Side-chain changes in a minibinder for a putative hydrogenase regulator

The starting design is an 85-residue minibinder that lays its first strand along a strand of the target, a putative iron-only hydrogenase system regulator from Bacillota, and rests its first helix on the neighbouring hydrophobic sheet.

Target: METRVAIIGIIVEDVDSVEKLNGILHNYGRYIIGRMGIPYREKGINIISLAVDAPQDIISALSGKLGRLPGVSTKAVYSKSKDKAENGGSDEKTDR

Starting binder: GEKRTFTLEFRKENATEEKMKILEELIKINFSIFLGYSVSDFDVKFDYDKKGEELEAKIKSKVGLNISVEVERKGEYFILPIEVQ

Predicted structure:
């Protein structure tokens, strides 16, 4: 079972999504290495960085679920070690 | 007021060599993004025991910032408030 390391950046602009966001993170807790939060009281925005280690499908599902919440934006940055899992073709462009 | 605050949270079971290196990079990347310095301007060191019950953390700046980090334990988590000024 191959896993990847990724950082998922999260910006929460709608406080009503915070409870649901935390529920999603709880469900994925076994894949989350750690999270770093930055209070931004001046704008009422929550900024979160997740370090995850999980199969690609799990990382994509987590990022997608979070990003579908109202007022939540996400972006995942993947480790460069992805080419070890396939046929060695590193030029392929796939999804986001 | 030029004080910036970050909070790192991770499960005690993740206090391992491999995962702590990843958390070190997470800290440095956030400092680079939100403080405007290079990741190479910071050194992060964790000291932890084999039982995962004790953790010490130090963060040093090569660019003259004062960085304090505390280690709190809450259930199965380590919580590290980080203050940069």
């Amino acid at each position: 079972m191959e896993t990847r390391v990724a950082i998922i950046g999260i910006i929460v602009e709608d406080v009503d999504s915070v409870e649901k966001l935390n529920g999603i993170l709880h469900n994925y807790g076994r894949y989350i290495i750690g999270r770093m939060g930055i209070p931004y009281r001046e704008k009422g925005i929550n900024i979160i960085s997740l370090a995850v280690d999980a199969p690609q499908d799990i990382i994509s599902a987590l990022s997608g679920k979070l990003g579908r919440l109202p007022g939540v934006s996400t972006k995942a940055v993947y480790s460069k070690s992805k080419d070890k899992a396939e046929n060695g073709g590193s030029d392929e462009k796939t999804d986001r | 007021g030029e004080k910036r605050t970050f909070t790192l949270e991770f499960r005690k079971e993740n206090a391992t060599e491999e995962k702590m290196k990843i958390l070190e990079e997470l800290i440095k990347i956030n400092f680079s993004i939100f403080l405007g310095y290079s990741v190479s301007d910071f050194d992060v060191k964790f000291d932890y025991d084999k039982k995962g019950e004790e953790l010490e953390a130090k963060i040093k700046s090569k660019v003259g910032l004062n960085i304090s980090v505390e280690v709190e334990r809450k259930g199965e988590y380590f919580i590290l408030p980080i203050e940069v000024q």

Binder T7 and E9 pair through their backbones with target G37 and R35, while the helix covers target I33 and M36. All structures and outcomes here are computed at the interface, not measured. Substitutions always refer to the binder, and each mutant is compared with the current lead, initially this design.

The L8->I, I22->M, F34->S mutant shows much poorer predicted binding. No reliable pose emerges. Binder I22 and F34, both helical, had covered target V5/I33 and I38/I47, so tiny, polar serine may leave a greasy patch bare.

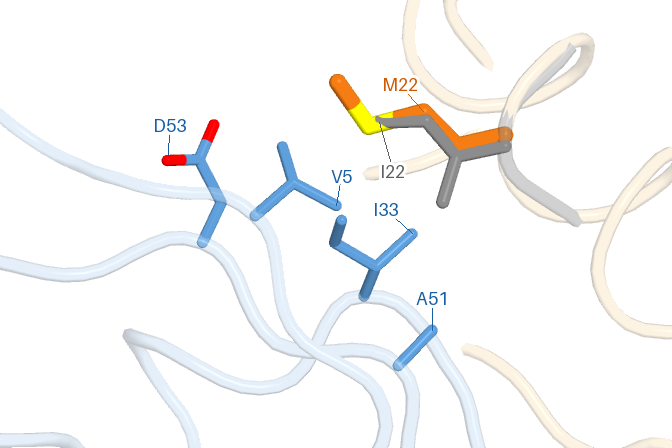
I22->M overlaid on the earlier pose near target V5, I33, A51 and D53, with the old side chain gray, the new orange and target residues blue. Only one of the repeated predictions is pictured each time, with dashes for its possible hydrogen bonds; the text goes by what most predictions agree on, which may be fewer bonds.

Applying E9->H, K19->N and N30->Q yields a far looser binder in the model. Its placement is uncertain. In the lead, helix residue N30 hydrogen-bonds to target S49, a geometry that longer glutamine might spoil.

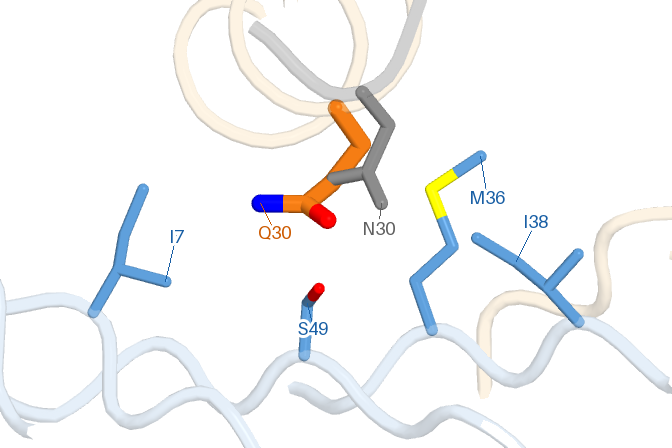
N30->Q with target I7, M36, I38 and S49.

T7->I with E18->S: likely a better binder than the current lead. Position 7 keeps its backbone bond to target G37, and isoleucine suits a strand. Serine removes a helix carboxylate near target D53, plausibly relieving repulsion. Either could be responsible, and both carry forward.

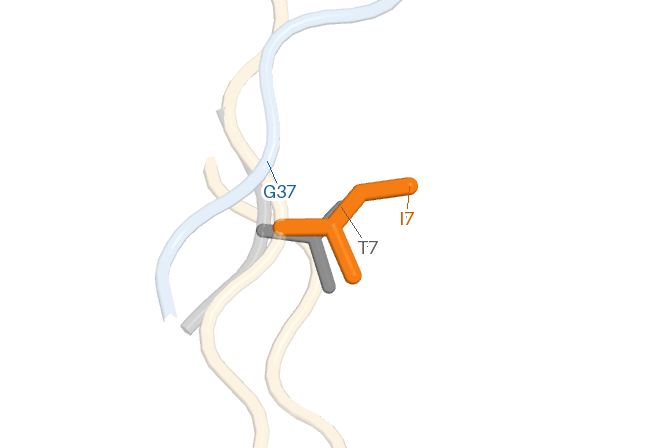
T7->I beside target G37.

The I7->K, L8->M, F10->M mutant shows poorer computed binding. Strand pairing survives, and binder M8 packs more closely on target M36, so contacts don't explain the drop. Losing a strand-favoring branched residue at 7 may matter.

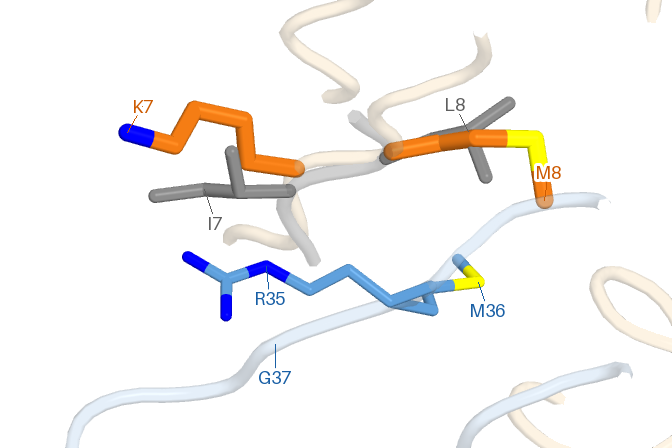
I7->K and L8->M along target R35, M36 and G37.

Together, F6->Y, I22->V and I82->A yield what is predicted to be a much looser binder. Tyrosine still covers target M36 and I38, but the shorter valine loses target V5, and alanine, on the fifth strand, gives up a faint touch on target M36. Thinner hydrophobic packing probably outweighs a new contact from binder F31 to that methionine.

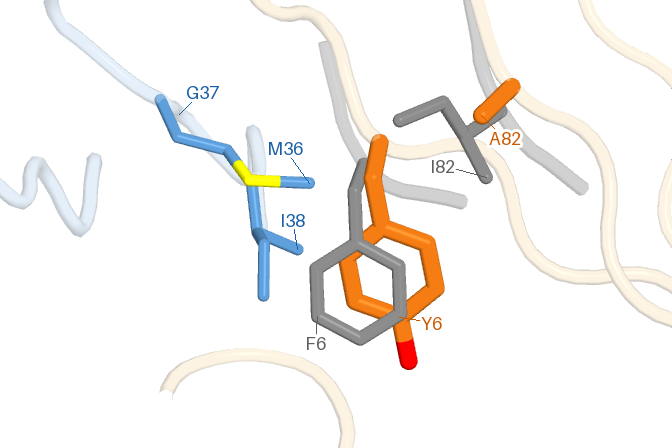
F6->Y and I82->A around target M36, G37 and I38.

F10->L, N14->R and L23->K: likely far poorer than the current lead. The complex cannot be modelled with confidence. Binder N14, in a loop, had hydrogen-bonded to the backbone of target I32 and I33, and L23 had packed on the latter. Long, charged replacements may suit neither job.

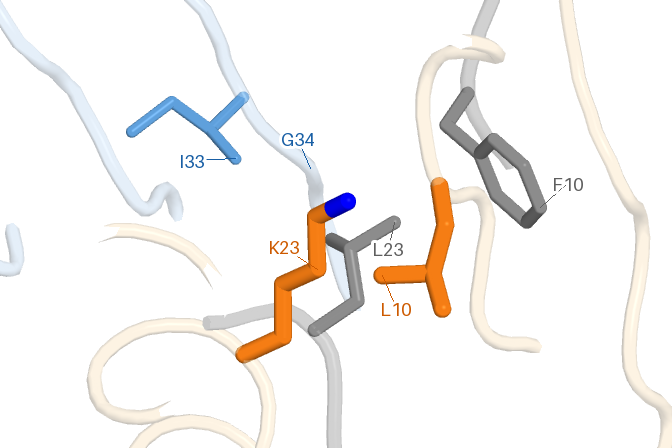
L23->K and F10->L near target I33 and G34.

The F6->K, K19->A, L26->V mutant shows a large drop in predicted binding. From the helix, binder L26 reached target I7, R35, M36 and A51; valine keeps only the first. Alanine just grazes target I33, and lysine brings charge to target M36 and I38. The interface looks underfilled.

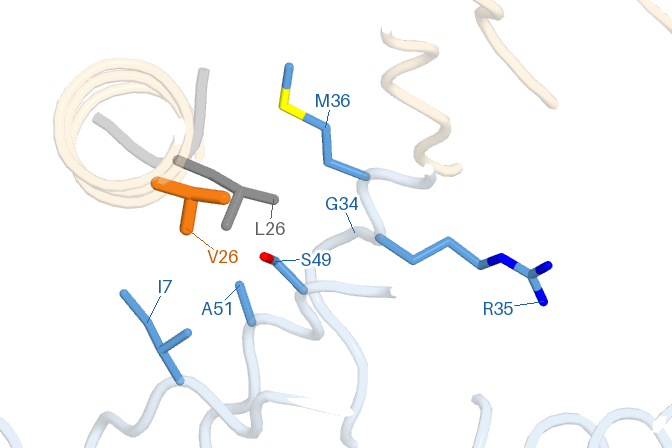
L26->V facing target I7, R35, M36, S49 and A51.

Introducing L8->E, E9->D and K19->Y is expected to loosen binding greatly. No trustworthy pose results. Binder positions 8 and 9 lie along target R35 and M36, and aspartate, a poor strand former, could disturb that pairing.

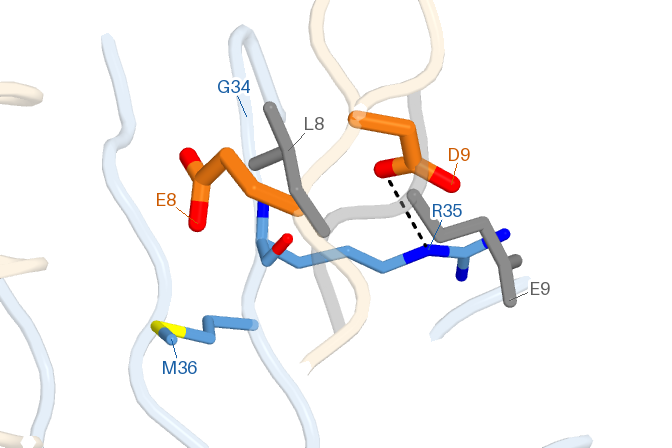
E9->D and L8->E beside target G34, R35 and M36.

F6->M, F10->W and L26->F: likely a much poorer binder. The model finds no convincing arrangement. All three remain hydrophobic, which suggests a problem of shape, perhaps a rigid ring crowding the site that binder L26 filled.

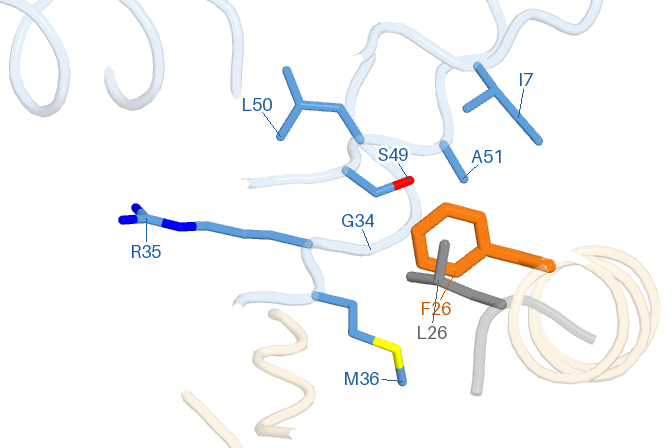
L26->F among target I7, R35, M36, S49, L50 and A51.

The F6->S, E9->R, F31->A mutant shows poorer modelled binding. Serine keeps target I38 but loses M36, which the helix alanine also stops touching. Arginine preserves the backbone bond yet puts positive charge beside target R35. Both lost cover and repulsion could contribute.

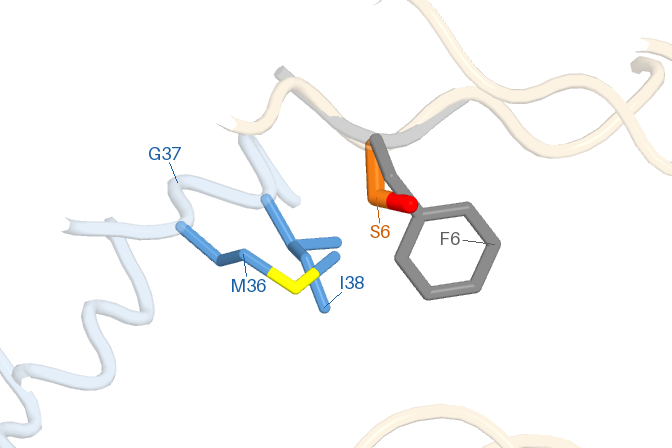
F6->S with target M36, G37 and I38.

Applied to the lead, L23->K, F34->Y and I82->L yield a far looser predicted binder. Tyrosine retains target I38 and I47, and lysine even hydrogen-bonds to the backbone of target I33. However, binder N14 loses its bond to that residue, and binder L26 slips off target I7 and R35. New contacts from binder R11 and E13 apparently don't compensate.

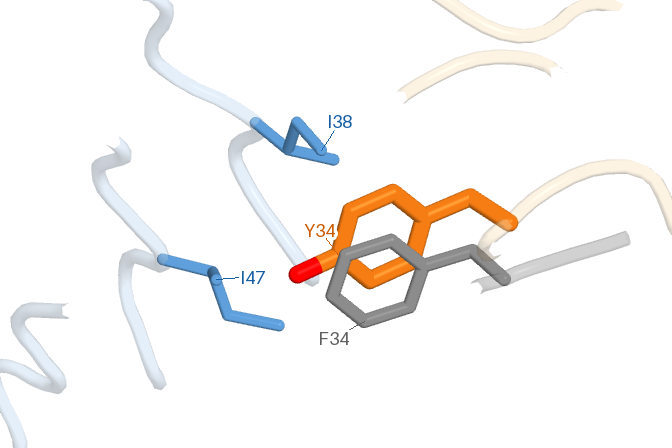
F34->Y against target I38 and I47.

F6->W, I7->N and N14->G: likely much poorer than the current lead. Tryptophan and asparagine keep their predecessors' contacts, but glycine forfeits the loop's hydrogen bonds to target I32 and I33, and binder L26 loses target R35. That loop may be an important anchor.

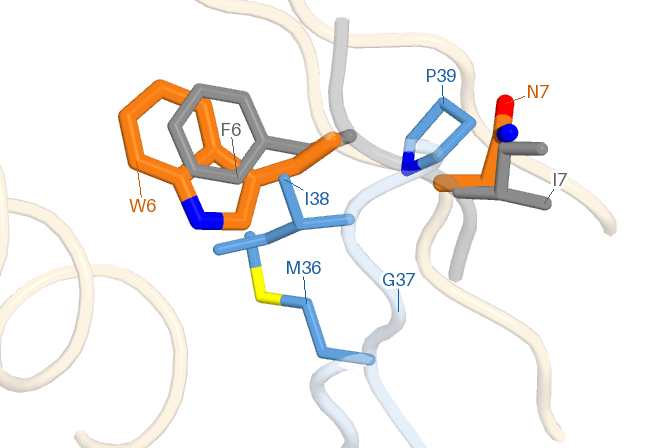
F6->W and I7->N along target M36 through P39.

The E2->P, I33->M, V39->K mutant shows better predicted binding. None of these binder positions, two in loops and 33 in the helix, touches the target consistently before or after, so contacts offer no explanation. All three join the lead.

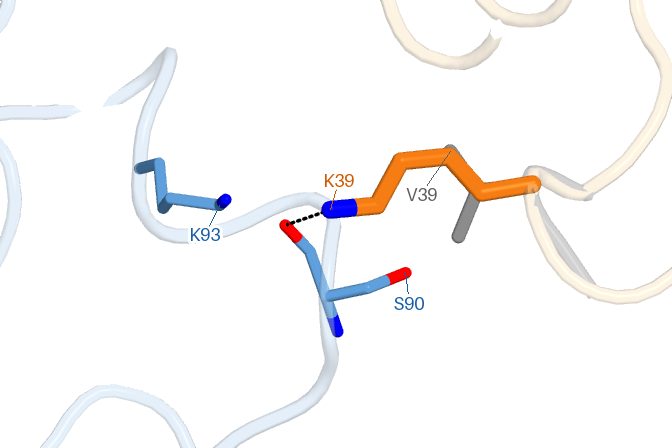
V39->K near target S90 and K93, with the old binder overlaid on the new pose.

Adding L26->M, F34->V and Y37->K yields a tighter binder in the prediction. Flexible methionine keeps target I7, R35 and S49, and trades M36 for L50 and A51. Valine holds target I38 but releases I47, while loop position 37 stays out of contact. Binder R4 now hydrogen-bonds to the backbone of target P39, packs on Y40 and forms a salt bridge with E42. The binder may be seating better, though no substitution can be credited alone. All three are kept.

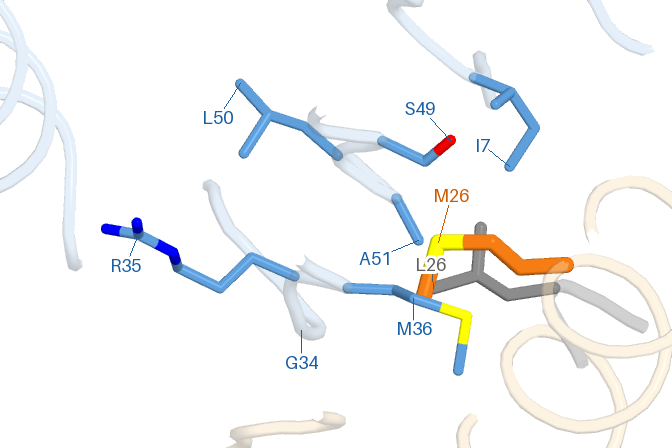
L26->M among target I7, R35, M36, S49, L50 and A51.

L8->M with F10->N: likely a far poorer binder. Methionine packs on target M36 and binder E9 gains a salt bridge to target R35, but binder R4 loses its grip on target P39, Y40 and E42. Binder F10 only brushed target I33 and G34, so its ring may mainly support the binder's own fold.

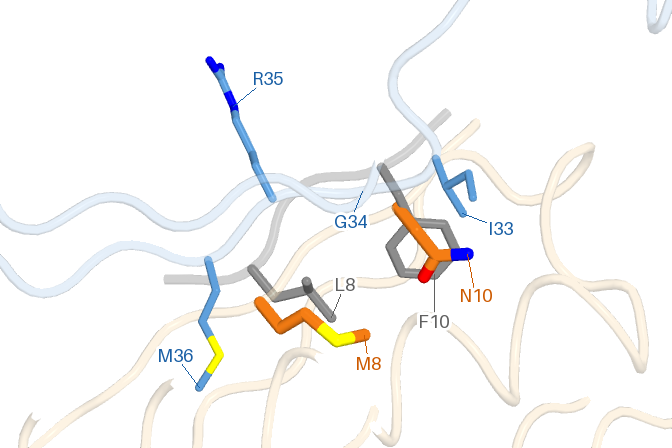
L8->M and F10->N along target I33 through M36.

The F6->M, L8->D, E9->L mutant shows much poorer computed binding. Local contacts largely persist, although leucine stops packing on target R35 and binder R4 loses its bond to target P39. Aspartate in mid-strand may be destabilizing.

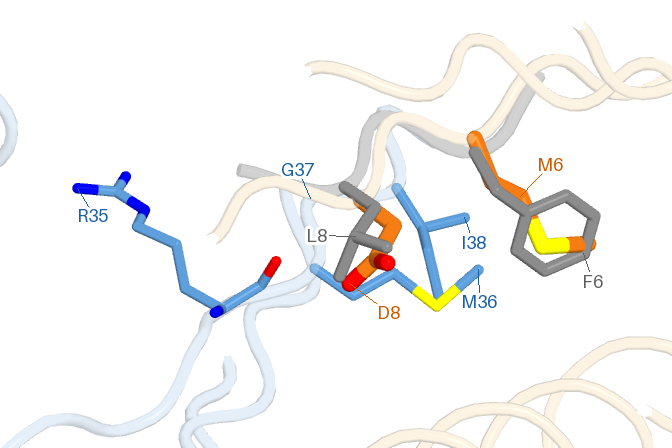
F6->M and L8->D along target R35 through I38.

The best design combines E2->P, T7->I, E18->S, L26->M, I33->M, F34->V, Y37->K and V39->K. It is predicted to bind far better than the start, with a confidently modelled interface.

Final binder: GPKRTFILEFRKENATESKMKILEEMIKINFSMVLGKSKSDFDVKFDYDKKGEELEAKIKSKVGLNISVEVERKGEYFILPIEVQ

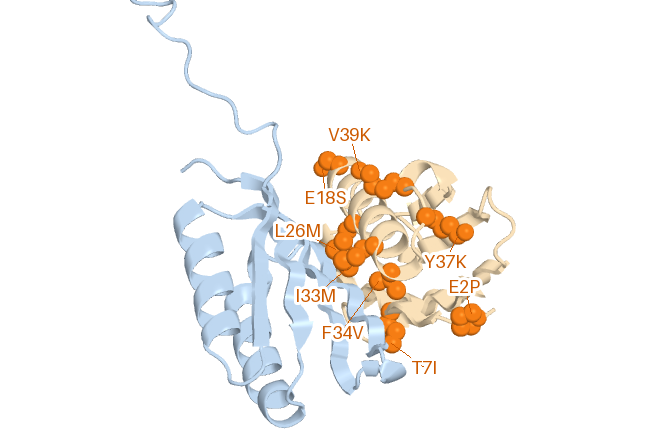
The final complex, with the target pale blue, the binder pale orange and side chains changed from the start as orange spheres.

The predictions favor a binder strand paired with target R35 and G37, with branched I7 and acidic E9, and F6 covering target M36 and I38. Binder R4 reaching target E42 and N14 bonding to the backbone of target I32 and I33 hold either end. On the helix, they favor hydrophobic I22 and L23 against target I33, flexible M26 reaching target I7 and A51, I27 on target M36, compact V34 on target I38, and N30 bonding to target S49.

Because substitutions came in groups, individual preferences remain inferences. The predictions argue against shrinking binder positions 22 or 26, a ring at 26, lysine at 23, positive charge beside target R35 and negative charge near target D53. Binder F6, L8, F10 and N14 are best left alone, since every mutant that changed one was predicted to bind worse.